# Varying a nanobody against a Pseudomonas AAA family ATPase

The target, a Pseudomonas AAA family ATPase or one domain of it: MHIGIFGLSGAGKTTATKWLACNNLNYVAISASQLIKEYGGVIEYEKLGKKCISSNQDALVMAYEKFKSTHPNTLIELHSIIESEHDVVDIDIRILRELDIDAAFFIAIEPHELGRRRRSDVTKKRKIVCDSELKALQLRAIDVCQAALGDKLRIVDSVFAAAEIEKFITSTSRP

The starting nanobody: EVQLVESGGGLVQAGGSLRLSCVASGISSNLDSMAWYRQPPGNERDWVATIFGDGIVYADSVKGRFTVSRDNAKNTLYLQMNSLEPEDTATYYCWDMSSMIWGQGTLVTVSS

Residues are numbered sequentially along each chain, not by an antibody scheme. All structures and outcomes here came from computation, and none was measured at the bench.

The site centred on the target strand from L153 to D157, together with nearby A108 and F160 and the helices carrying K135 to Q146 and A163 to K167. In the nanobody's CDR3, W95 and M97 lay against the strand, while F52 of CDR2 leaned on the first of those helices. Framework residues Y37, R45, D46, W47 and W102 also met the target. Each variant was built from the best design so far, the incumbent, and compared with it.

1. M97K in the binder's CDR3 was expected to lower affinity sharply. Methionine had rested on the target's I155, and the lysine variant could not be placed reliably. Bringing a charge to this hydrophobic patch was probably costly.

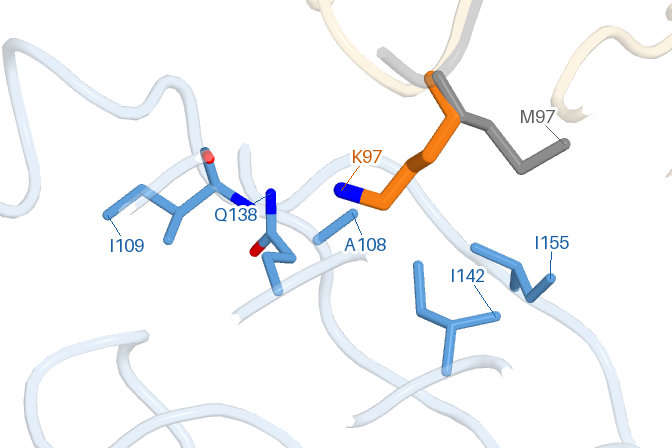
M97K overlaid on the earlier pose, with the old side chain gray, the new one orange and target residues including I142 and I155 blue. These views use one predicted model apiece and draw its polar contacts as dashes; the text counts only contacts that most of the models share.

2. The variant with S33N in CDR1 and T50I and F52Y in CDR2 performed far worse than the incumbent in the prediction. F52 had covered the target's L139, I142, D143 and Q146, while S33 and T50 had only grazed L139 and I155, respectively. No dependable pose emerged, and the loss could not be pinned on any one substitution.

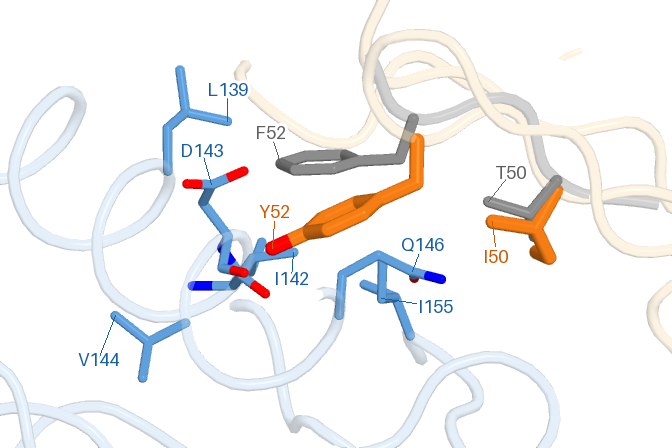
F52Y and T50I overlaid on the earlier pose, near target L139, I142, Q146 and I155.

3. V57T, in CDR2, came out ahead in the computed comparison and became the incumbent. Both side chains sat against the target's D151, so the contacts did not explain the gain. A hydroxyl in place of a methyl may have suited that acidic neighbour.

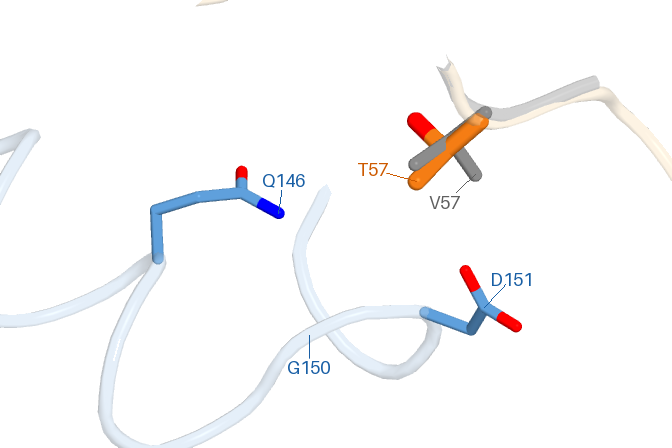
V57T beside target Q146, G150 and D151.

4. After F52L, the binder showed a gain in predicted affinity, and the substitution was kept. Leucine gave up the target's L139 and D143, retained I142 and Q146, and reached I155, perhaps fitting better between helix and strand. Elsewhere, binder R45 gained a backbone hydrogen bond with target K167, while binder Y37 lost its bond to the I155 backbone and W95 lost touch with target A108.

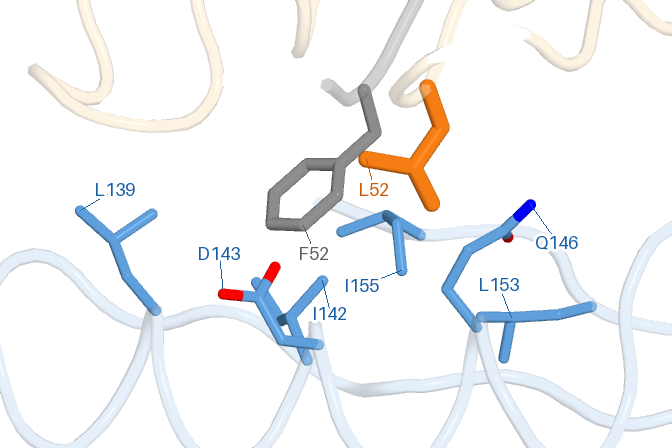
F52L among target L139, I142, D143, Q146 and I155.

5. Under S99D, in CDR3, modelled affinity held steady, and the incumbent stayed. Serine had only brushed the target's K135, whereas aspartate formed a salt bridge with it. The bond between binder R45 and target K167 disappeared, which may have offset any benefit, and salt bridges exposed to water often add little.

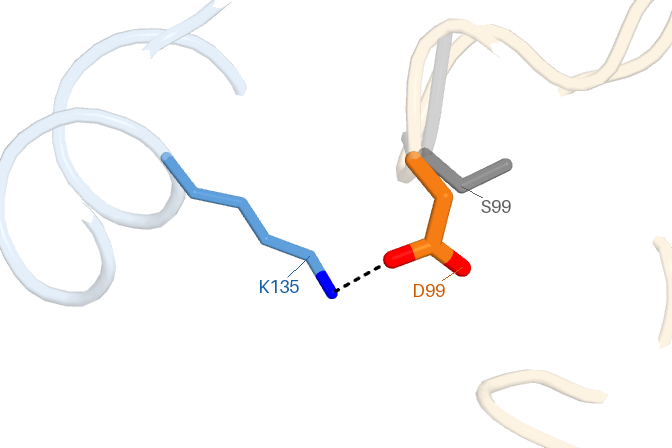
S99D next to target K135.

6. With L52A, T57K and W95Y introduced, predicted affinity fell steeply. L52 had contacted the target's I142, Q146 and I155, T57 had met D151, and W95 had spanned I155 to D157. The variant had no convincing pose. Shrinking two hydrophobic side chains was a plausible cause, though their effects could not be separated from the lysine's.

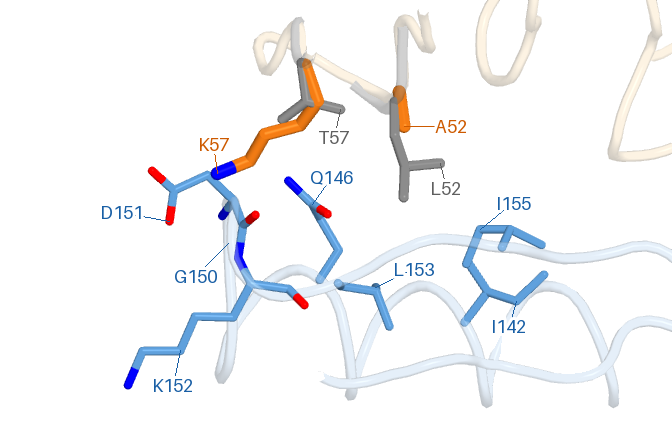
L52A and T57K overlaid on the earlier pose, near target I142, Q146, D151 and I155.

7. S99P was expected to weaken binding greatly. Proline, like serine, made only glancing contact with the target's K135, but binder L52 came away from target I142. The local contact offered no explanation, although proline's rigid backbone may have distorted CDR3.

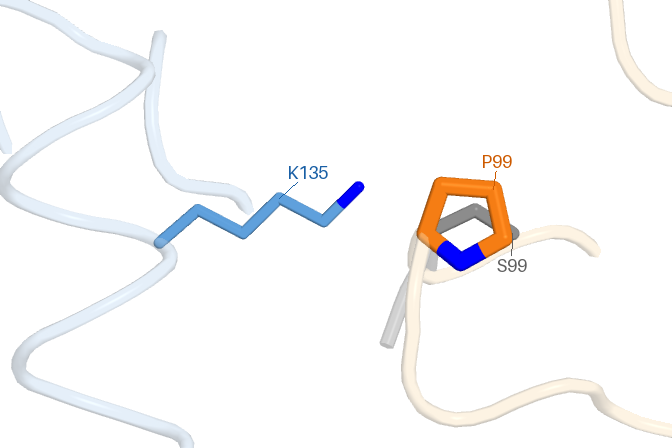
S99P next to target K135.

8. The variant combining G53N, M97I and S98G was predicted to outperform the incumbent, and all three were carried forward. In CDR2, N53 hydrogen bonded to the target's D143, where glycine had made no lasting contact. In CDR3, I97 took over methionine's place on target I155, while G98 largely let go of target L139. Binder Y37 also regained its bond to the I155 backbone. This variant alone could not apportion the credit.

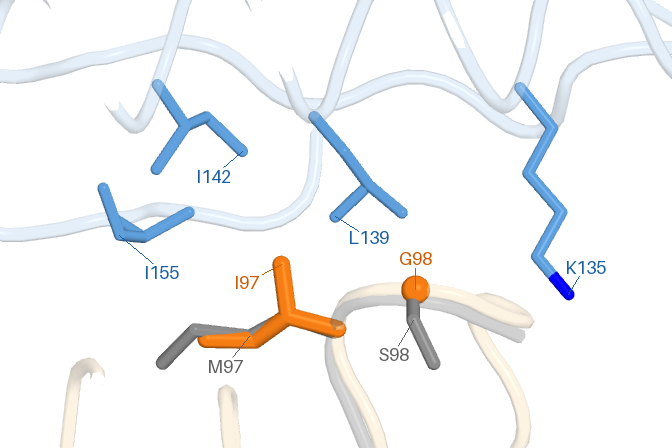
S98G and M97I with target K135, L139, I142 and I155.

9. G55L, G98A and S99H together came out level with the incumbent in the computed comparison and were not kept. In place of fleeting contacts, L55 in CDR2 settled against the target's G150, A98 met L139, and H99 hydrogen bonded to K135. Additional contacts did not make a better design.

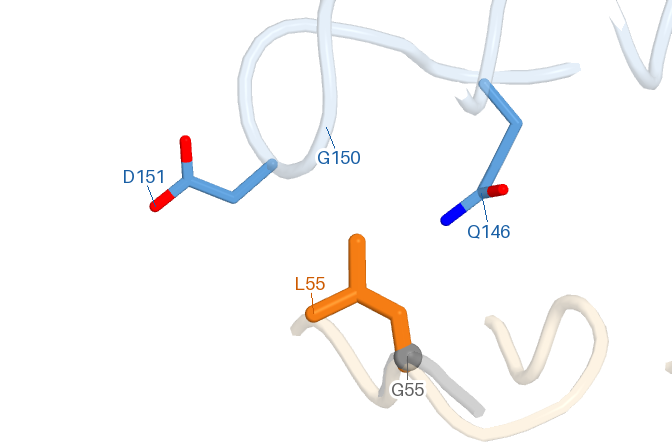
G55L near target Q146, G150 and D151.

10. After L52P, I97L and G98N, the binder showed a large loss in predicted affinity. L52 and I97 had both pressed on the target's I155, with G98 skimming K135 and L139, and no trustworthy pose was found for their replacements. Proline may have bent CDR2 out of shape, but the other substitutions could also have contributed.

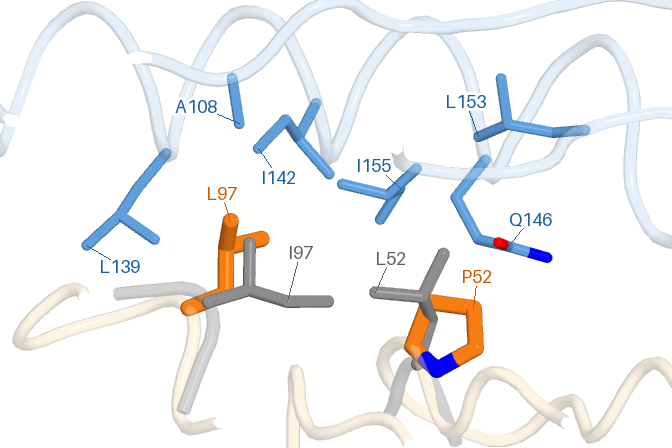
L52P and I97L with target A108, I142, Q146 and I155.

11. Under W95S, modelled affinity dropped sharply. Tryptophan had stretched across the target's A108, I155, V156 and D157, whereas serine held on to none of them. The binder shifted: its Y37 left target E164 for I155, and its L52 slipped off I155. New contacts from binder S33 to target L139 and binder E44 to target A163 did not compensate, suggesting that the large ring had anchored the pose.

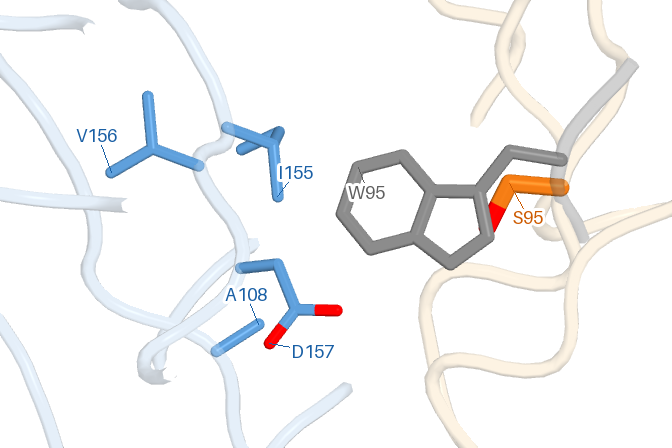
W95S facing target A108, I155, V156 and D157.

12. With G98S introduced, predicted affinity was about unchanged, so glycine stayed. The restored serine rested on the target's L139, which glycine had scarcely reached. This reversal suggested that S98G had contributed little to the gain in variant 8.

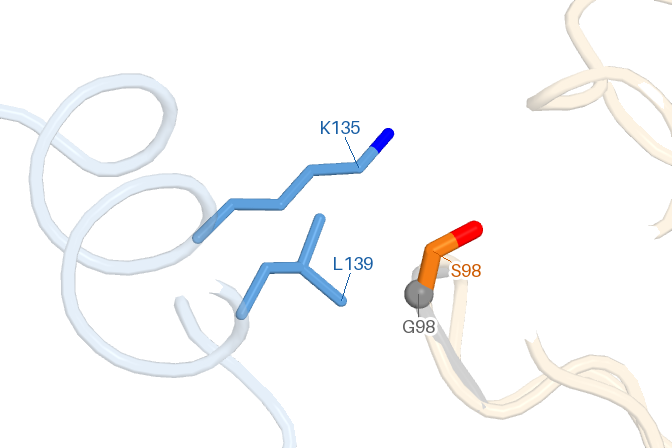
G98S beside target K135 and L139.

13. W95Y on its own was expected to lower affinity severely. Tryptophan had covered the target's A108 and I155 to D157, and with tyrosine the complex could not be modelled with confidence. Being aromatic was apparently not enough, perhaps because tyrosine offered a smaller hydrophobic face.

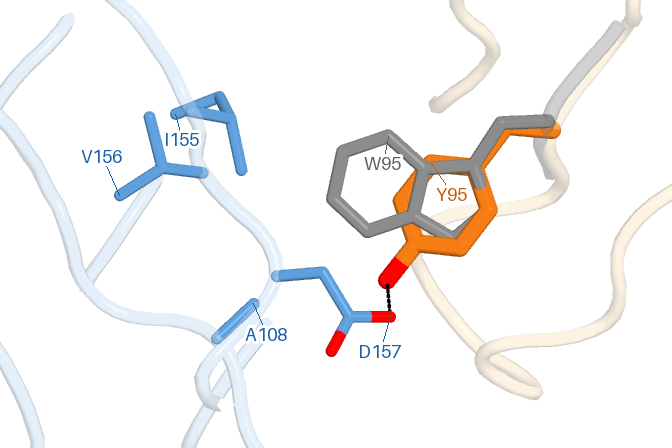
W95Y facing target A108, I155, V156 and D157.

14. The I97M variant performed worse than the incumbent in the prediction. Both residues lay on the target's I155, so the contacts did not distinguish them, but the stiffer, branched isoleucine may have fitted more snugly. This reversal supported a role for M97I in the gain of variant 8.

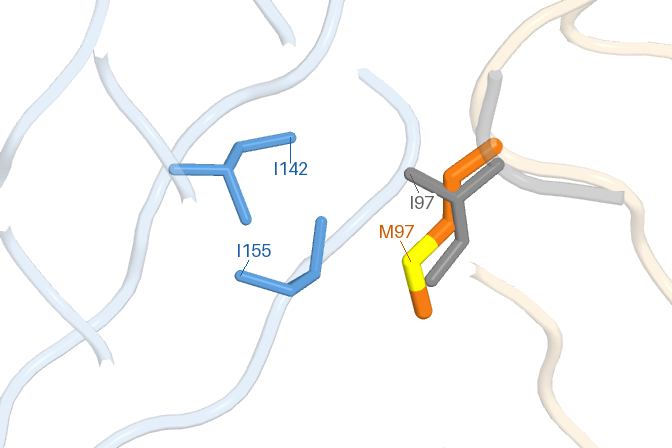
I97M beside target I142 and I155.

15. S33Q, T57L and S99R together fell behind the incumbent in the computed comparison. Q33 made fuller contact with the target's L139, and L57 stayed on D151 without threonine's hydroxyl. R99 brought a positive charge close to target K135, and binder M100 lost contact with target D157. Charge repulsion was a plausible contributor, though it was not tested alone.

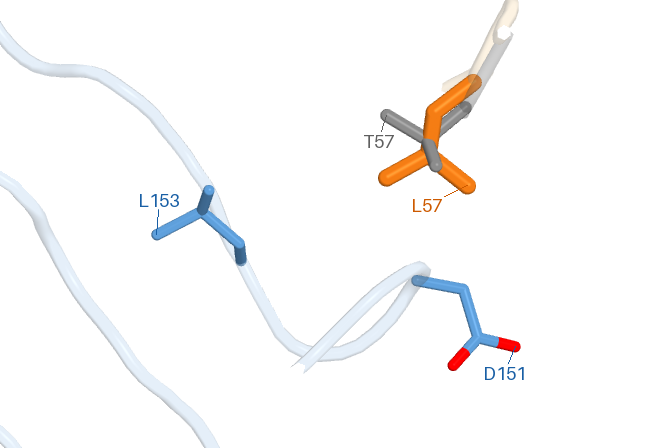
T57L near target D151 and L153.

16. After T57I, I97L and G98K, the binder showed a steep decline in predicted affinity. I57 and L97 kept their predecessors' target partners, D151 and I155, and K98 added packing against L139, so the contacts left the loss unexplained. The missing hydroxyl, the altered branching and the added charge were all possible causes.

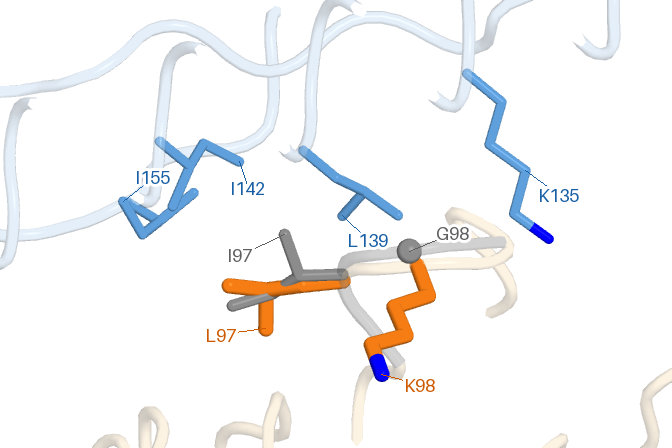
I97L and G98K with target K135, L139, I142 and I155.

The best design was variant 8, carrying F52L, G53N, V57T, M97I and S98G. It was predicted to be far better than the starting nanobody, with a confidently modelled interface.

Its sequence: EVQLVESGGGLVQAGGSLRLSCVASGISSNLDSMAWYRQPPGNERDWVATILNDGITYADSVKGRFTVSRDNAKNTLYLQMNSLEPEDTATYYCWDIGSMIWGQGTLVTVSS

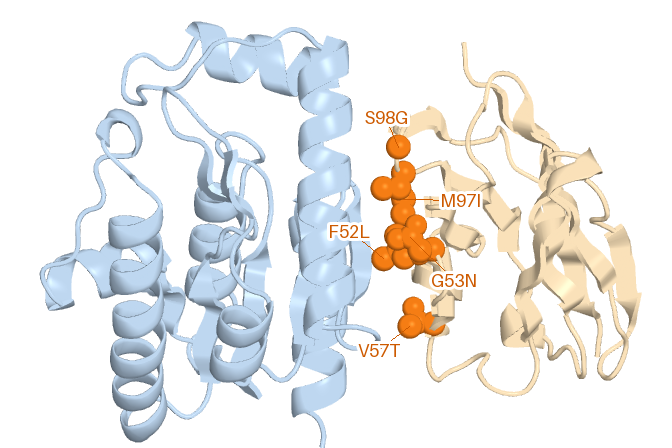
The whole final complex, with the target pale blue, the binder pale orange and the side chains that differ from the start as orange spheres.

The predictions favored a binder that surrounded the target's I155 with hydrophobic side chains: tryptophan at binder position 95, isoleucine over methionine at 97, and leucine over phenylalanine at 52. Beside these, they preferred threonine to valine at 57, against target D151. The best design also paired N53 with target D143, though that substitution was never isolated.

The rest of the interface was never varied. Binder Y37 hydrogen bonded to target E164 and the I155 backbone, D46 formed a salt bridge with K167, and W47 lay on R154. Binder M100 covered target A108 to E110 and D157, W102 hydrogen bonded to D157, and both W102 and R45 rested on F160.

The predictions disfavored serine or tyrosine at binder position 95, lysine at 97 and proline at 99, with weaker evidence against a positive charge near target K135. Extra contacts from binder positions 55, 98 and 99 brought no predicted gain.